The target is a DUF2288 domain-containing protein from Gammaproteobacteria: MQDEHPDVRQPDLLRSKLALETALIGWRELEIHHARGCVVQVSTALDLAEVGLQLTQDNRTQFQQWLDSGAVGTVADEDAQAWHQKNTELWALVVAPWVLVQQVQKQNSPTNTRLQ

The starting antibody Fv, with its heavy and light chains each numbered sequentially, is: VH: QVQLVQSGAEVKKPGASVKVSCKASGYNFIDTIIHWVRQAPGQGLEWMGYITNLLHKPSYHQNFKDRVTMTRDTSISTAYMELSRLRSDDTAVYYCAREIYTRDIGYEIAIWGQGTTVTVSS VL: DIVMSQSPSSLSASVGDRVTITCKSSQSLYDSLYNRNYLAWYQQKPGKSPKLLIYWADNRLSGVPDRFSGSGSGTDFTLTISSLQPEDFATYYCQQSYSEMTFGQGTKLEIK

Here is the predicted structure of the unmutated complex.
């Protein structure tokens, strides 16, 4: 159970902590995690910290819905290749063993899912 | 306490298939990466591949890619490894193994099933 | 594939001896995100599943006797048993989990 961490029992605290832990990271630094099968690509329509929260709480139903809709999933080989070439920066949030990644929207949108 | 309980020993003829199950007892199934490793008599440990339970995505070692299928059933917390077109040199003990992650301990805590002996003989 | 090379393949030793087993990987096992090396040491006795001793190169799992220690970084790693005991006769494997799960060929430790 992931409830050994104090924040797991207080969802609002955990959500805020996950938002603060979200960072821009270049793809090449993430590639070892991709090779380990631990990178989860998250749709820009979702709040990355919220996805992290639901993963920490082992919400199987919500994750199955996201997987079925394609809102979360693996990184496609062609995307990984393109990101390698440019060392594309992605929003990254570690919920070990997973690294959740989300593409940066090209404009600083106030509706972006990071930090909120 | 997480434990992995595997299905029982199998005796198969060459050309057949075997499907080994690995049931996890525990509550954090979607955080799990299940590896499959085999050991022929008197030999070392040979990694076969993994499946990530969260992503439903297997990755197979090149030596097994054409003959192995790894799946899982989340509703019963069980992973499966099926090896087809069996040969006598597939005789081995087959293990499932998982990593458990907690934020306090980190990951790399490997929990191993008890092993499933598969014997392939005419 | 990351290739793991163990040395020696077998070793005879007496109770009380200091034993050293080495393991070399074909590429670095260092993860800059966690600042750790993904190298583990396992003990396996006949008929049993492998038993984890050391994780992240130098962290002894709780319950493992103090005589077991791991060291090393990058590509070069060492398991040391400081004073060999009768129950330590087993085969020892290093294992990387940087990419996939690859084992060294094993080191069989026998009593002499």
């Amino acid at each position: 159970m992931q409830d050994e961490h104090p924040d797991v029992r207080q969802p609002d605290l955990l959500r805020s902590k996950l938002a603060l832990e979200t960072a821009l990271i270049g793809w090449r630094e993430l590639e070892i995690h991709h090779a380990r099968g631990c990178v989860v690509q998250v749709s820009t329509a979702l709040d990355l910290a919220e996805v992290g929260l639901q993963l920490t709480q082992d919400n199987r139903t919500q994750f199955q819905q996201w997987l079925d809709s394609g809102a979360v999933g693996t990184v496609a080989d062609e995307d990984a290749q393109a990101w390698h070439q440019k060392n594309t920066e992605l929003w990254a949030l570690v919920v070990a063993p997973w690294v959740l990644v989300q593409q940066v929207q090209k404009q600083n949108s106030p509706t972006n899912t990071r930090l909120q | 306490q997480v434990q992995l309980v595997q299905s029982g020993a199998e005796v198969k003829k060459p050309g057949a298939s075997v499907k080994v199950s690995c049931k996890a007892s525990g509550y954090n199934f979607i955080d799990t990466i299940i590896h499959w490793v085999r050991q022929a008599p008197g030999q070392g440990l040979e990694w076969m591949g993994y499946i990530t339970n969260l992503l439903h995505k297997p990755s197979y070692h090149q030596n097994f890619k054409d003959r192995v299928t790894m799946t899982r059933d989340t509703s019963i917390s069980t992973a499966y490894m099926e090896l087809s077109r069996l040969r006598s040199d597939d005789t081995a003990v087959y293990y499932c193994a998982r990593e458990i992650y907690t934020r306090d301990i980190g990951y790399e805590i490997a929990i191993w099933g008890q092993g499933t002996t598969v014997t392939v003989s005419s | 594939d990351i290739v793991m090379s163990q040395s020696p393949s077998s070793l005879s030793a007496s109770v009380g001896d200091r034993v050293t087993i080495t393991c070399k990987s074909s590429q670095s096992l260092y993860d800059s995100l966690y600042n750790r090396n993904y190298l583990a040491w396992y003990q396996q006795k006949p008929g049993k599943s492998p038993k984890l001793l050391i994780y992240w190169a130098d962290n002894r799992l709780s319950g493992v006797p103090d005589r077991f220690s791991g060291s090393g970084s990058g590509t070069d790693f060492t398991l040391t048993i400081s004073s060999l005991q009768p129950e330590d006769f087993a085969t020892y494997y290093c294992q990387q989990s940087y990419s996939e799960m690859t084992f060294g060929q094993g080191t069989k430790l026998e009593i002499k």

All structures and binding effects here are model predictions, so experiments might show something different.

Is predicted binding to the target worse or better with light Y98->G/S99->V? Neither; it is essentially unchanged. In CDR-L3, glycine gives up most of the tyrosine's packing against target I32, while valine finds target A35. Light S32 gains a hydrogen bond to target E29, but light D31 and Y38 lose their packing on target I32 and R36. These gains and losses may cancel, and the starting design remains the parent sequence.

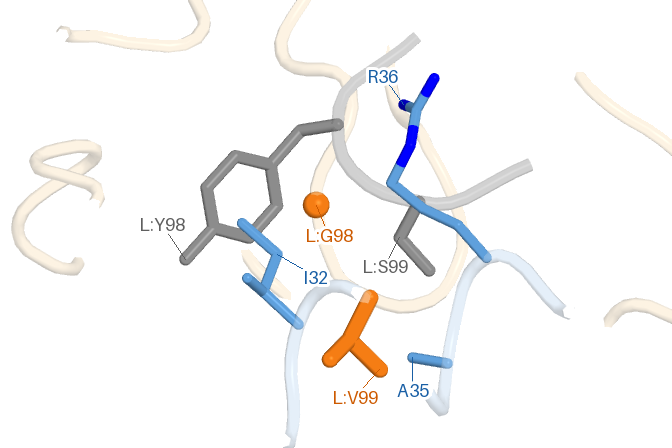
Light Y98->G/S99->V beside target I32, A35 and R36, with old side chains gray, new ones orange and target residues blue. Dashes in these pictures mark polar contacts in a single prediction; the text counts only contacts that most of the models share.

What does heavy D31->R do to binding? It greatly enhances predicted binding. This CDR-H1 aspartate only grazes target L55, P97 and W98. Arginine lies against target V95, hydrogen-bonds to the backbone of A96, and bonds through its own backbone to W98. Nearby, heavy N28 and F29 gain hydrogen bonds to target L55, T56 and D58. A long hydrogen-bond donor probably reaches backbone that aspartate cannot use, helping to seat the whole loop. This mutant becomes the parent sequence.

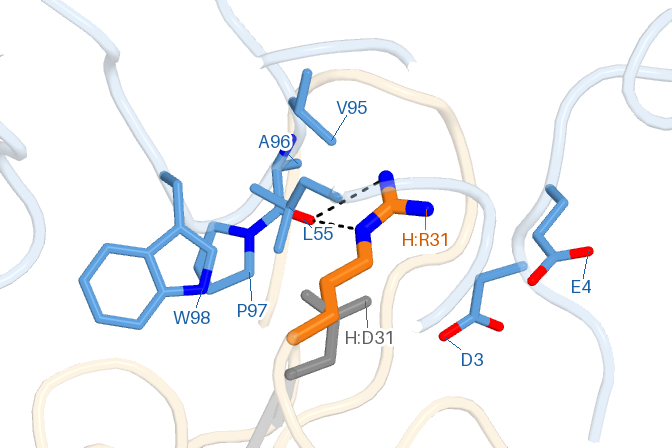
Heavy D31->R with target L55, V95, A96, P97 and W98.

Is the heavy I30->Y mutant a weaker or stronger partner for the target? Weaker, the prediction suggests. Isoleucine fits against target L55, D58, R60 and F63. Tyrosine reaches on to target L67 and Q64 but loses both the packing and the backbone hydrogen bond with D58, while heavy T74 and S77 lose their bonds to target R60. The ring may be too bulky to leave CDR-H1 in place.

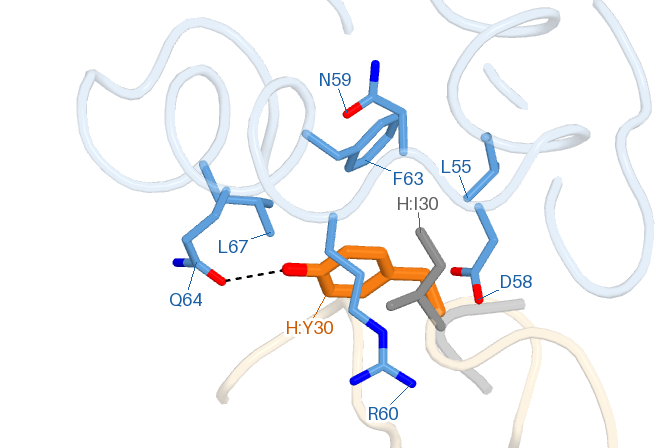
Heavy I30->Y among target L55, D58, R60, F63, Q64 and L67.

Which label fits light S97->E: beneficial, detrimental or neutral? Neutral, as modelled. Both residues merely brush target R36 from CDR-L3, so the added negative charge yields no salt bridge. Light D31 picks up contact with target I32, but the parent sequence stays as it is.

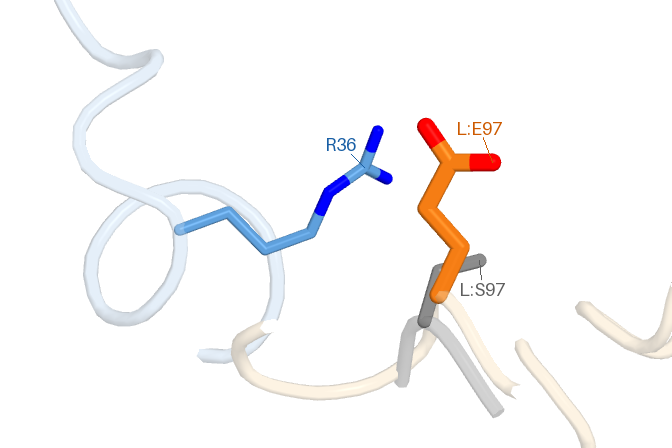
Light S97->E next to target R36.

Is binding expected to be worse or better with heavy L54->K? Worse. The CDR-H2 leucine sits against a hydrophobic cluster of target L55, F63 and W98. Lysine leaves it for a hydrogen bond to target Q64, and neighbouring contacts with target W98 rearrange. A charged group is costly to bury, and the polar bond probably cannot repay the lost packing.

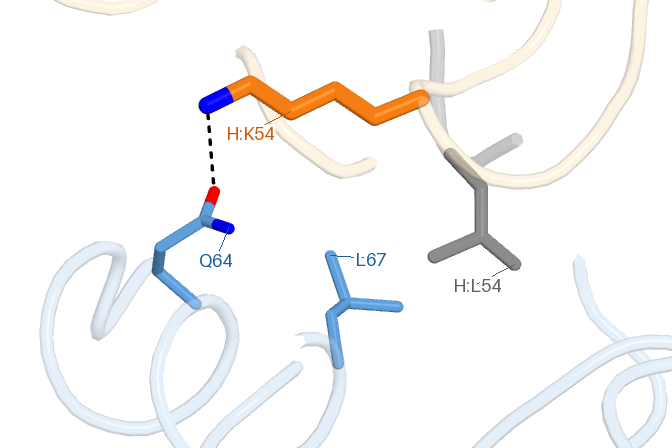
Heavy L54->K near target Q64 and L67, with the old binder laid onto the new pose.

How does heavy R31->K/I105->V affect binding? It leaves computed binding about the same. Lysine keeps the backbone hydrogen bond to target W98 and rests on target L55 instead of engaging V95 and A96. Neither residue at heavy 105, in CDR-H3, makes a lasting contact, and some light-chain packing on target I32 and H33 disappears. Another long, positive side chain seems adequate in this setting, but the pair is not kept.

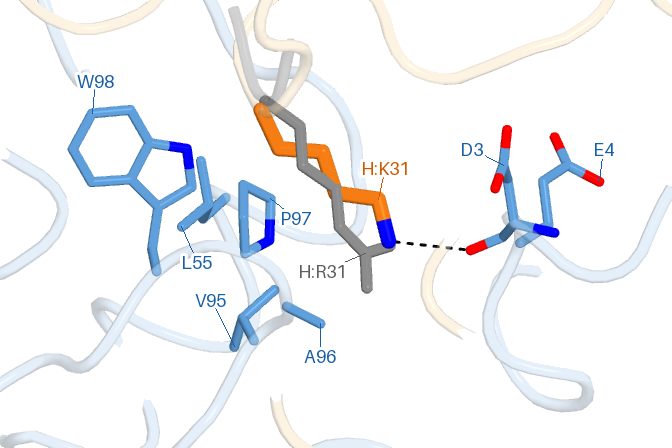
Heavy R31->K with target L55, V95, A96 and W98.

Does heavy E99->I make a weaker or stronger partner? Weaker, according to the prediction. The CDR-H3 glutamate only skims target P97, and isoleucine has no consistent contact. So small a change does not explain the result, though the glutamate might support the loop's shape.

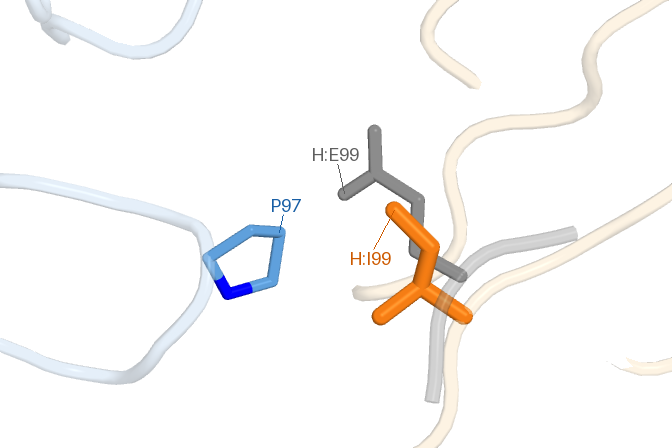
Heavy E99->I beside target P97.

Is heavy I30->L/Y107->T beneficial, detrimental or neutral? Beneficial, as computed. Leucine retains the isoleucine's contacts, adding target N59 and a backbone hydrogen bond to target W98, a partner that heavy R31 gives up. In CDR-H3, threonine loses the tyrosine's packing on target R36 and P97. Leucine's different branching may fit its pocket better, but neither substitution is tested alone, so the credit belongs to the pair. Both enter the parent sequence.

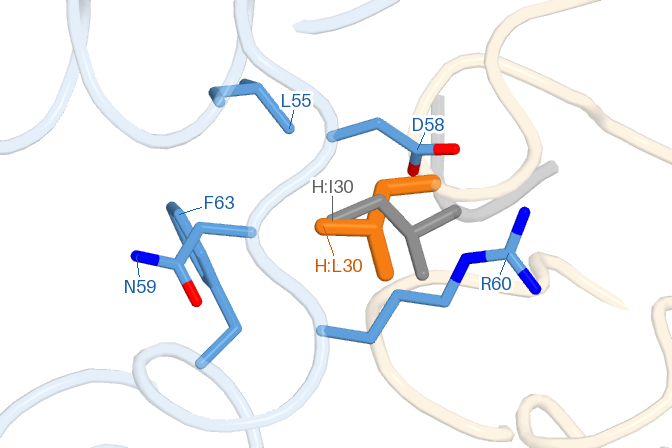
Heavy I30->L among target L55, D58, N59, R60 and F63.

Is modelled binding worse or better with heavy G26->K/I100->F? Neither. Heavy 26, in CDR-H1, has no stable contact before or after. In CDR-H3, phenylalanine keeps target M1 but loses Q2, while heavy I105 gains target H33, V94 and V99. The added packing brings no clear net benefit, and the pair is set aside.

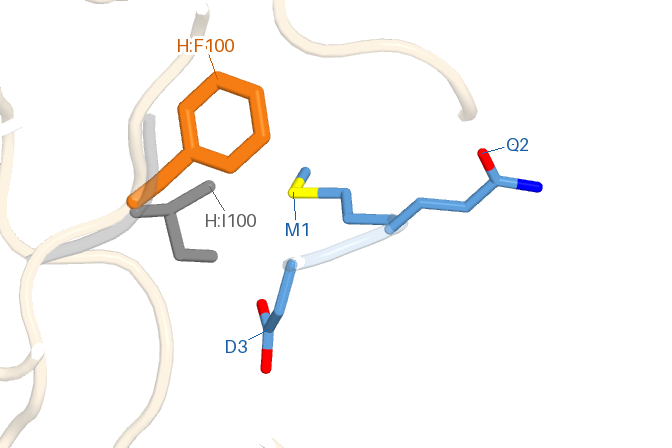
Heavy I100->F near target M1, Q2 and D3.

What does light Y98->V do to binding? It leaves predicted binding much as it is. Valine leans on target I32 just as tyrosine does, suggesting that this contact needs no aromatic ring. The parent sequence keeps tyrosine.

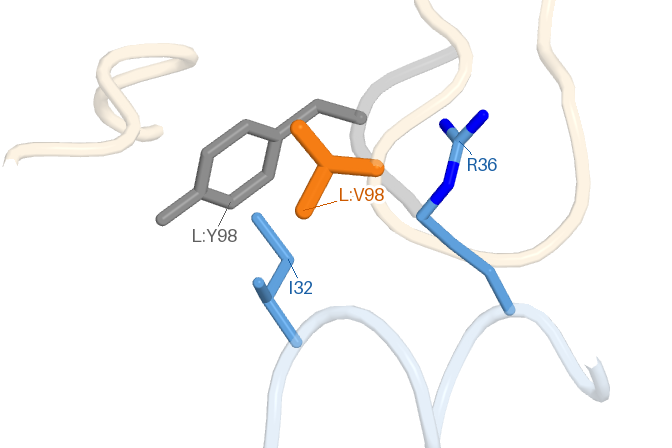
Light Y98->V beside target I32 and R36.

Is the heavy Y50->K mutant a weaker or stronger partner? Stronger, it appears from the model. Both CDR-H2 residues hydrogen-bond to the backbone of target R36, so the contacts do not account for the gain. A flexible, charged donor may simply suit a backbone carbonyl better than a hydroxyl on a rigid ring. Lysine is carried forward.

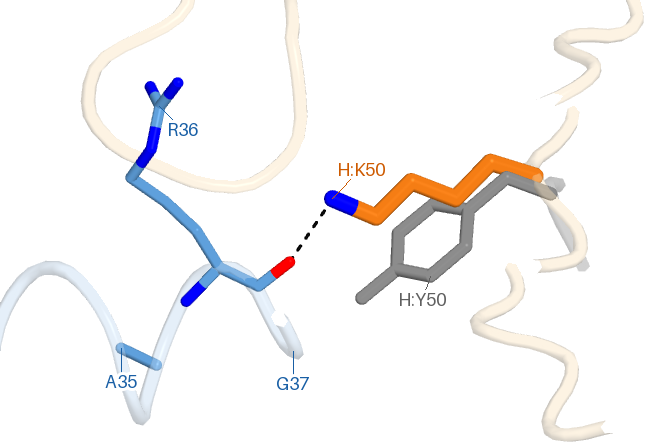
Heavy Y50->K with target A35, R36 and G37.

Which describes heavy R31->K on its own: beneficial, detrimental or neutral? Detrimental, by prediction. Arginine contacts target L55 and V95 and bonds to the backbone of A96, whereas lysine only rests against P97. In the earlier, tolerated pair, lysine has target L55 and a backbone bond to W98 to fall back on. Here it has neither, which may explain the difference, although the parent sequence and heavy 105 also differ.

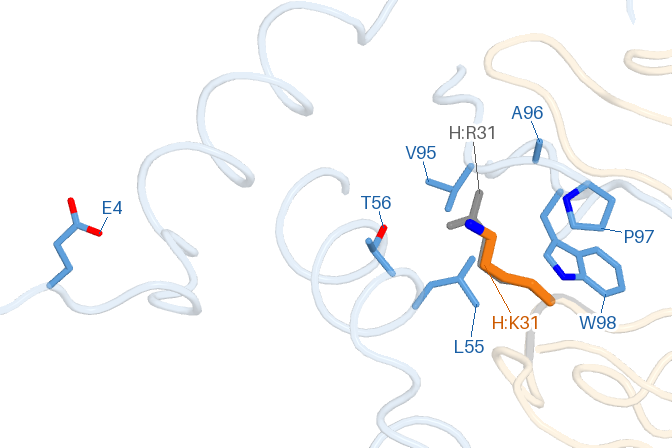
Heavy R31->K among target L55, V95, A96 and P97.

Is computed binding worse or better with heavy Y27->T? Neither; it hardly moves. Either side chain only grazes target D58, so this CDR-H1 position seems peripheral. Heavy L54 gains packing on target L55, heavy T107 loses it on target P97, and the substitution is not adopted.

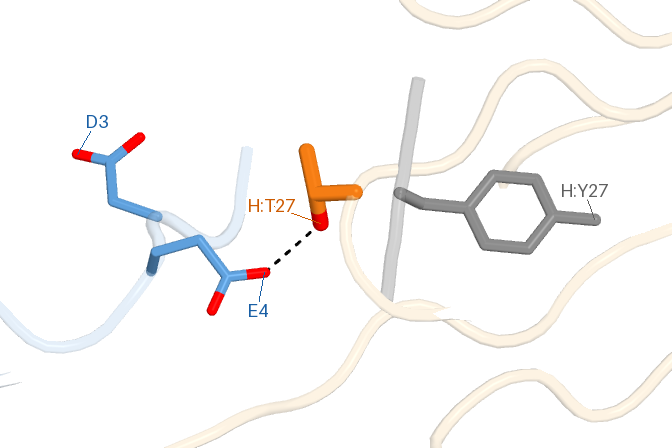
Heavy Y27->T with target D3 and E4.

What effect does light Y55->F have on binding? It is expected to leave binding about the same. This framework tyrosine makes only glancing contact with target M1, which phenylalanine lacks, and heavy L30 slips off target N59. The hydroxyl appears dispensable, and the parent sequence stands.

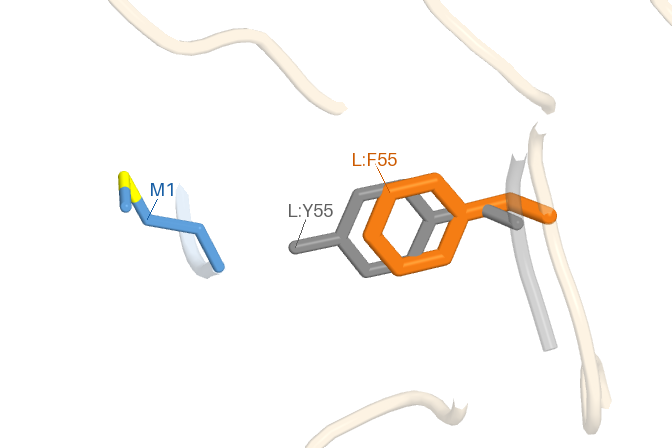
Light Y55->F near target M1.

Does heavy L30->Y give a weaker or stronger partner? Weaker, as modelled. Tyrosine again reaches target L67 at the expense of packing and backbone bonding with D58, and it also loses N59. New contacts from heavy R31 and I105 do not compensate. Its poorer showing against both isoleucine and leucine suggests that holding target D58 matters more than extra reach.

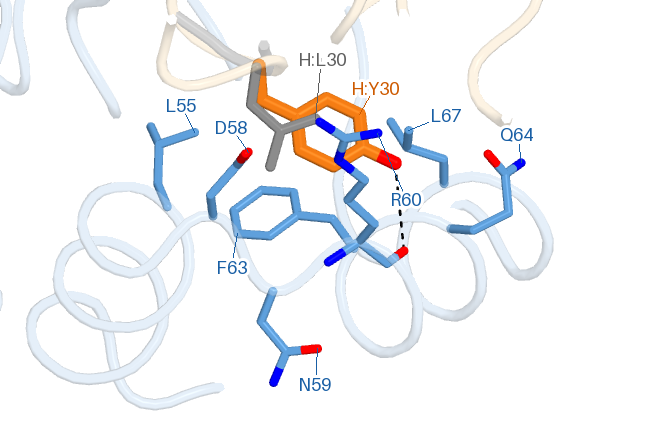
Heavy L30->Y among target L55, D58, N59, R60, F63 and L67.

Is light Y38->F beneficial, detrimental or neutral? Beneficial, in the prediction. The CDR-L1 ring stays against target R36 but leaves I32. Light D31 gains a salt bridge to target R36 as light S97 loses its backbone bond there. Light L33 and heavy R31 also gain packing on target H33 and P97, respectively. Removing the hydroxyl may let the target arginine settle beside the aspartate. The substitution is kept.

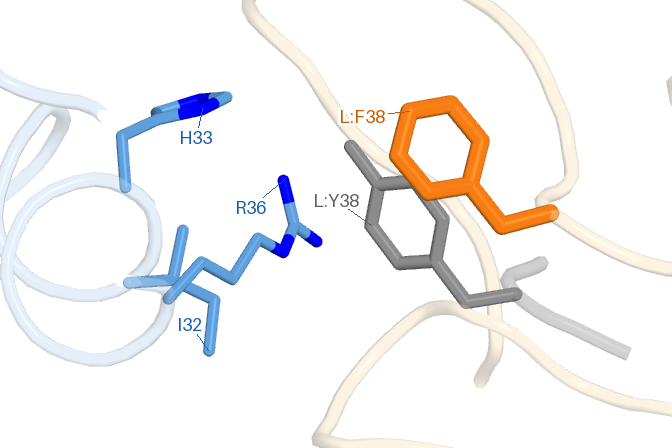
Light Y38->F with target I32, H33 and R36.

The best design overall, predicted to bind far better than the start, combines heavy I30->L/D31->R/Y50->K/Y107->T with light Y38->F: VH: QVQLVQSGAEVKKPGASVKVSCKASGYNFLRTIIHWVRQAPGQGLEWMGKITNLLHKPSYHQNFKDRVTMTRDTSISTAYMELSRLRSDDTAVYYCAREIYTRDIGTEIAIWGQGTTVTVSS VL: DIVMSQSPSSLSASVGDRVTITCKSSQSLYDSLYNRNFLAWYQQKPGKSPKLLIYWADNRLSGVPDRFSGSGSGTDFTLTISSLQPEDFATYYCQQSYSEMTFGQGTKLEIK

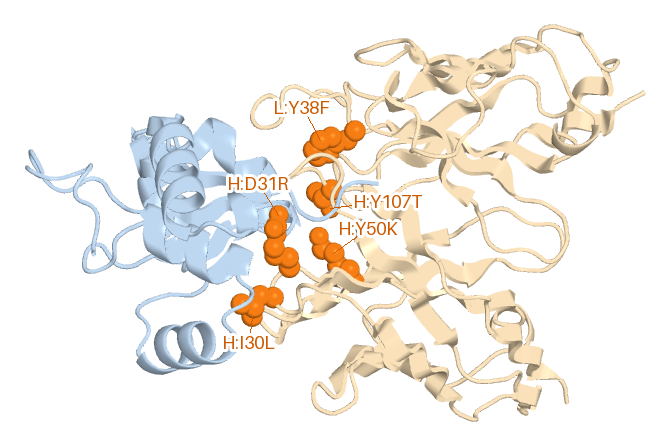
The whole final complex, with the target pale blue, the binder pale orange and side chains that differ from the start as orange spheres.

The predictions favor a binder anchored by CDR-H1. Heavy 31 does best with arginine, which reaches the backbone of target A96. Heavy 30 suits a medium-sized aliphatic side chain that fits against target L55, R60 and F63 while keeping its backbone bonded to D58. In CDR-H2, the predictions favor hydrophobic leucine at heavy 54, against target F63 and W98, and lysine at heavy 50, bonded to the backbone of target R36. That arginine is also met by phenylalanine at light 38 and aspartate at light 31.

They disfavor tyrosine at heavy 30, aspartate at heavy 31, lysine at heavy 54 and isoleucine in place of heavy E99, and lysine is an unreliable stand-in for heavy R31. Heavy 27 and light 55, 97 and 98 tolerate the substitutions tried, with no clear predicted gain.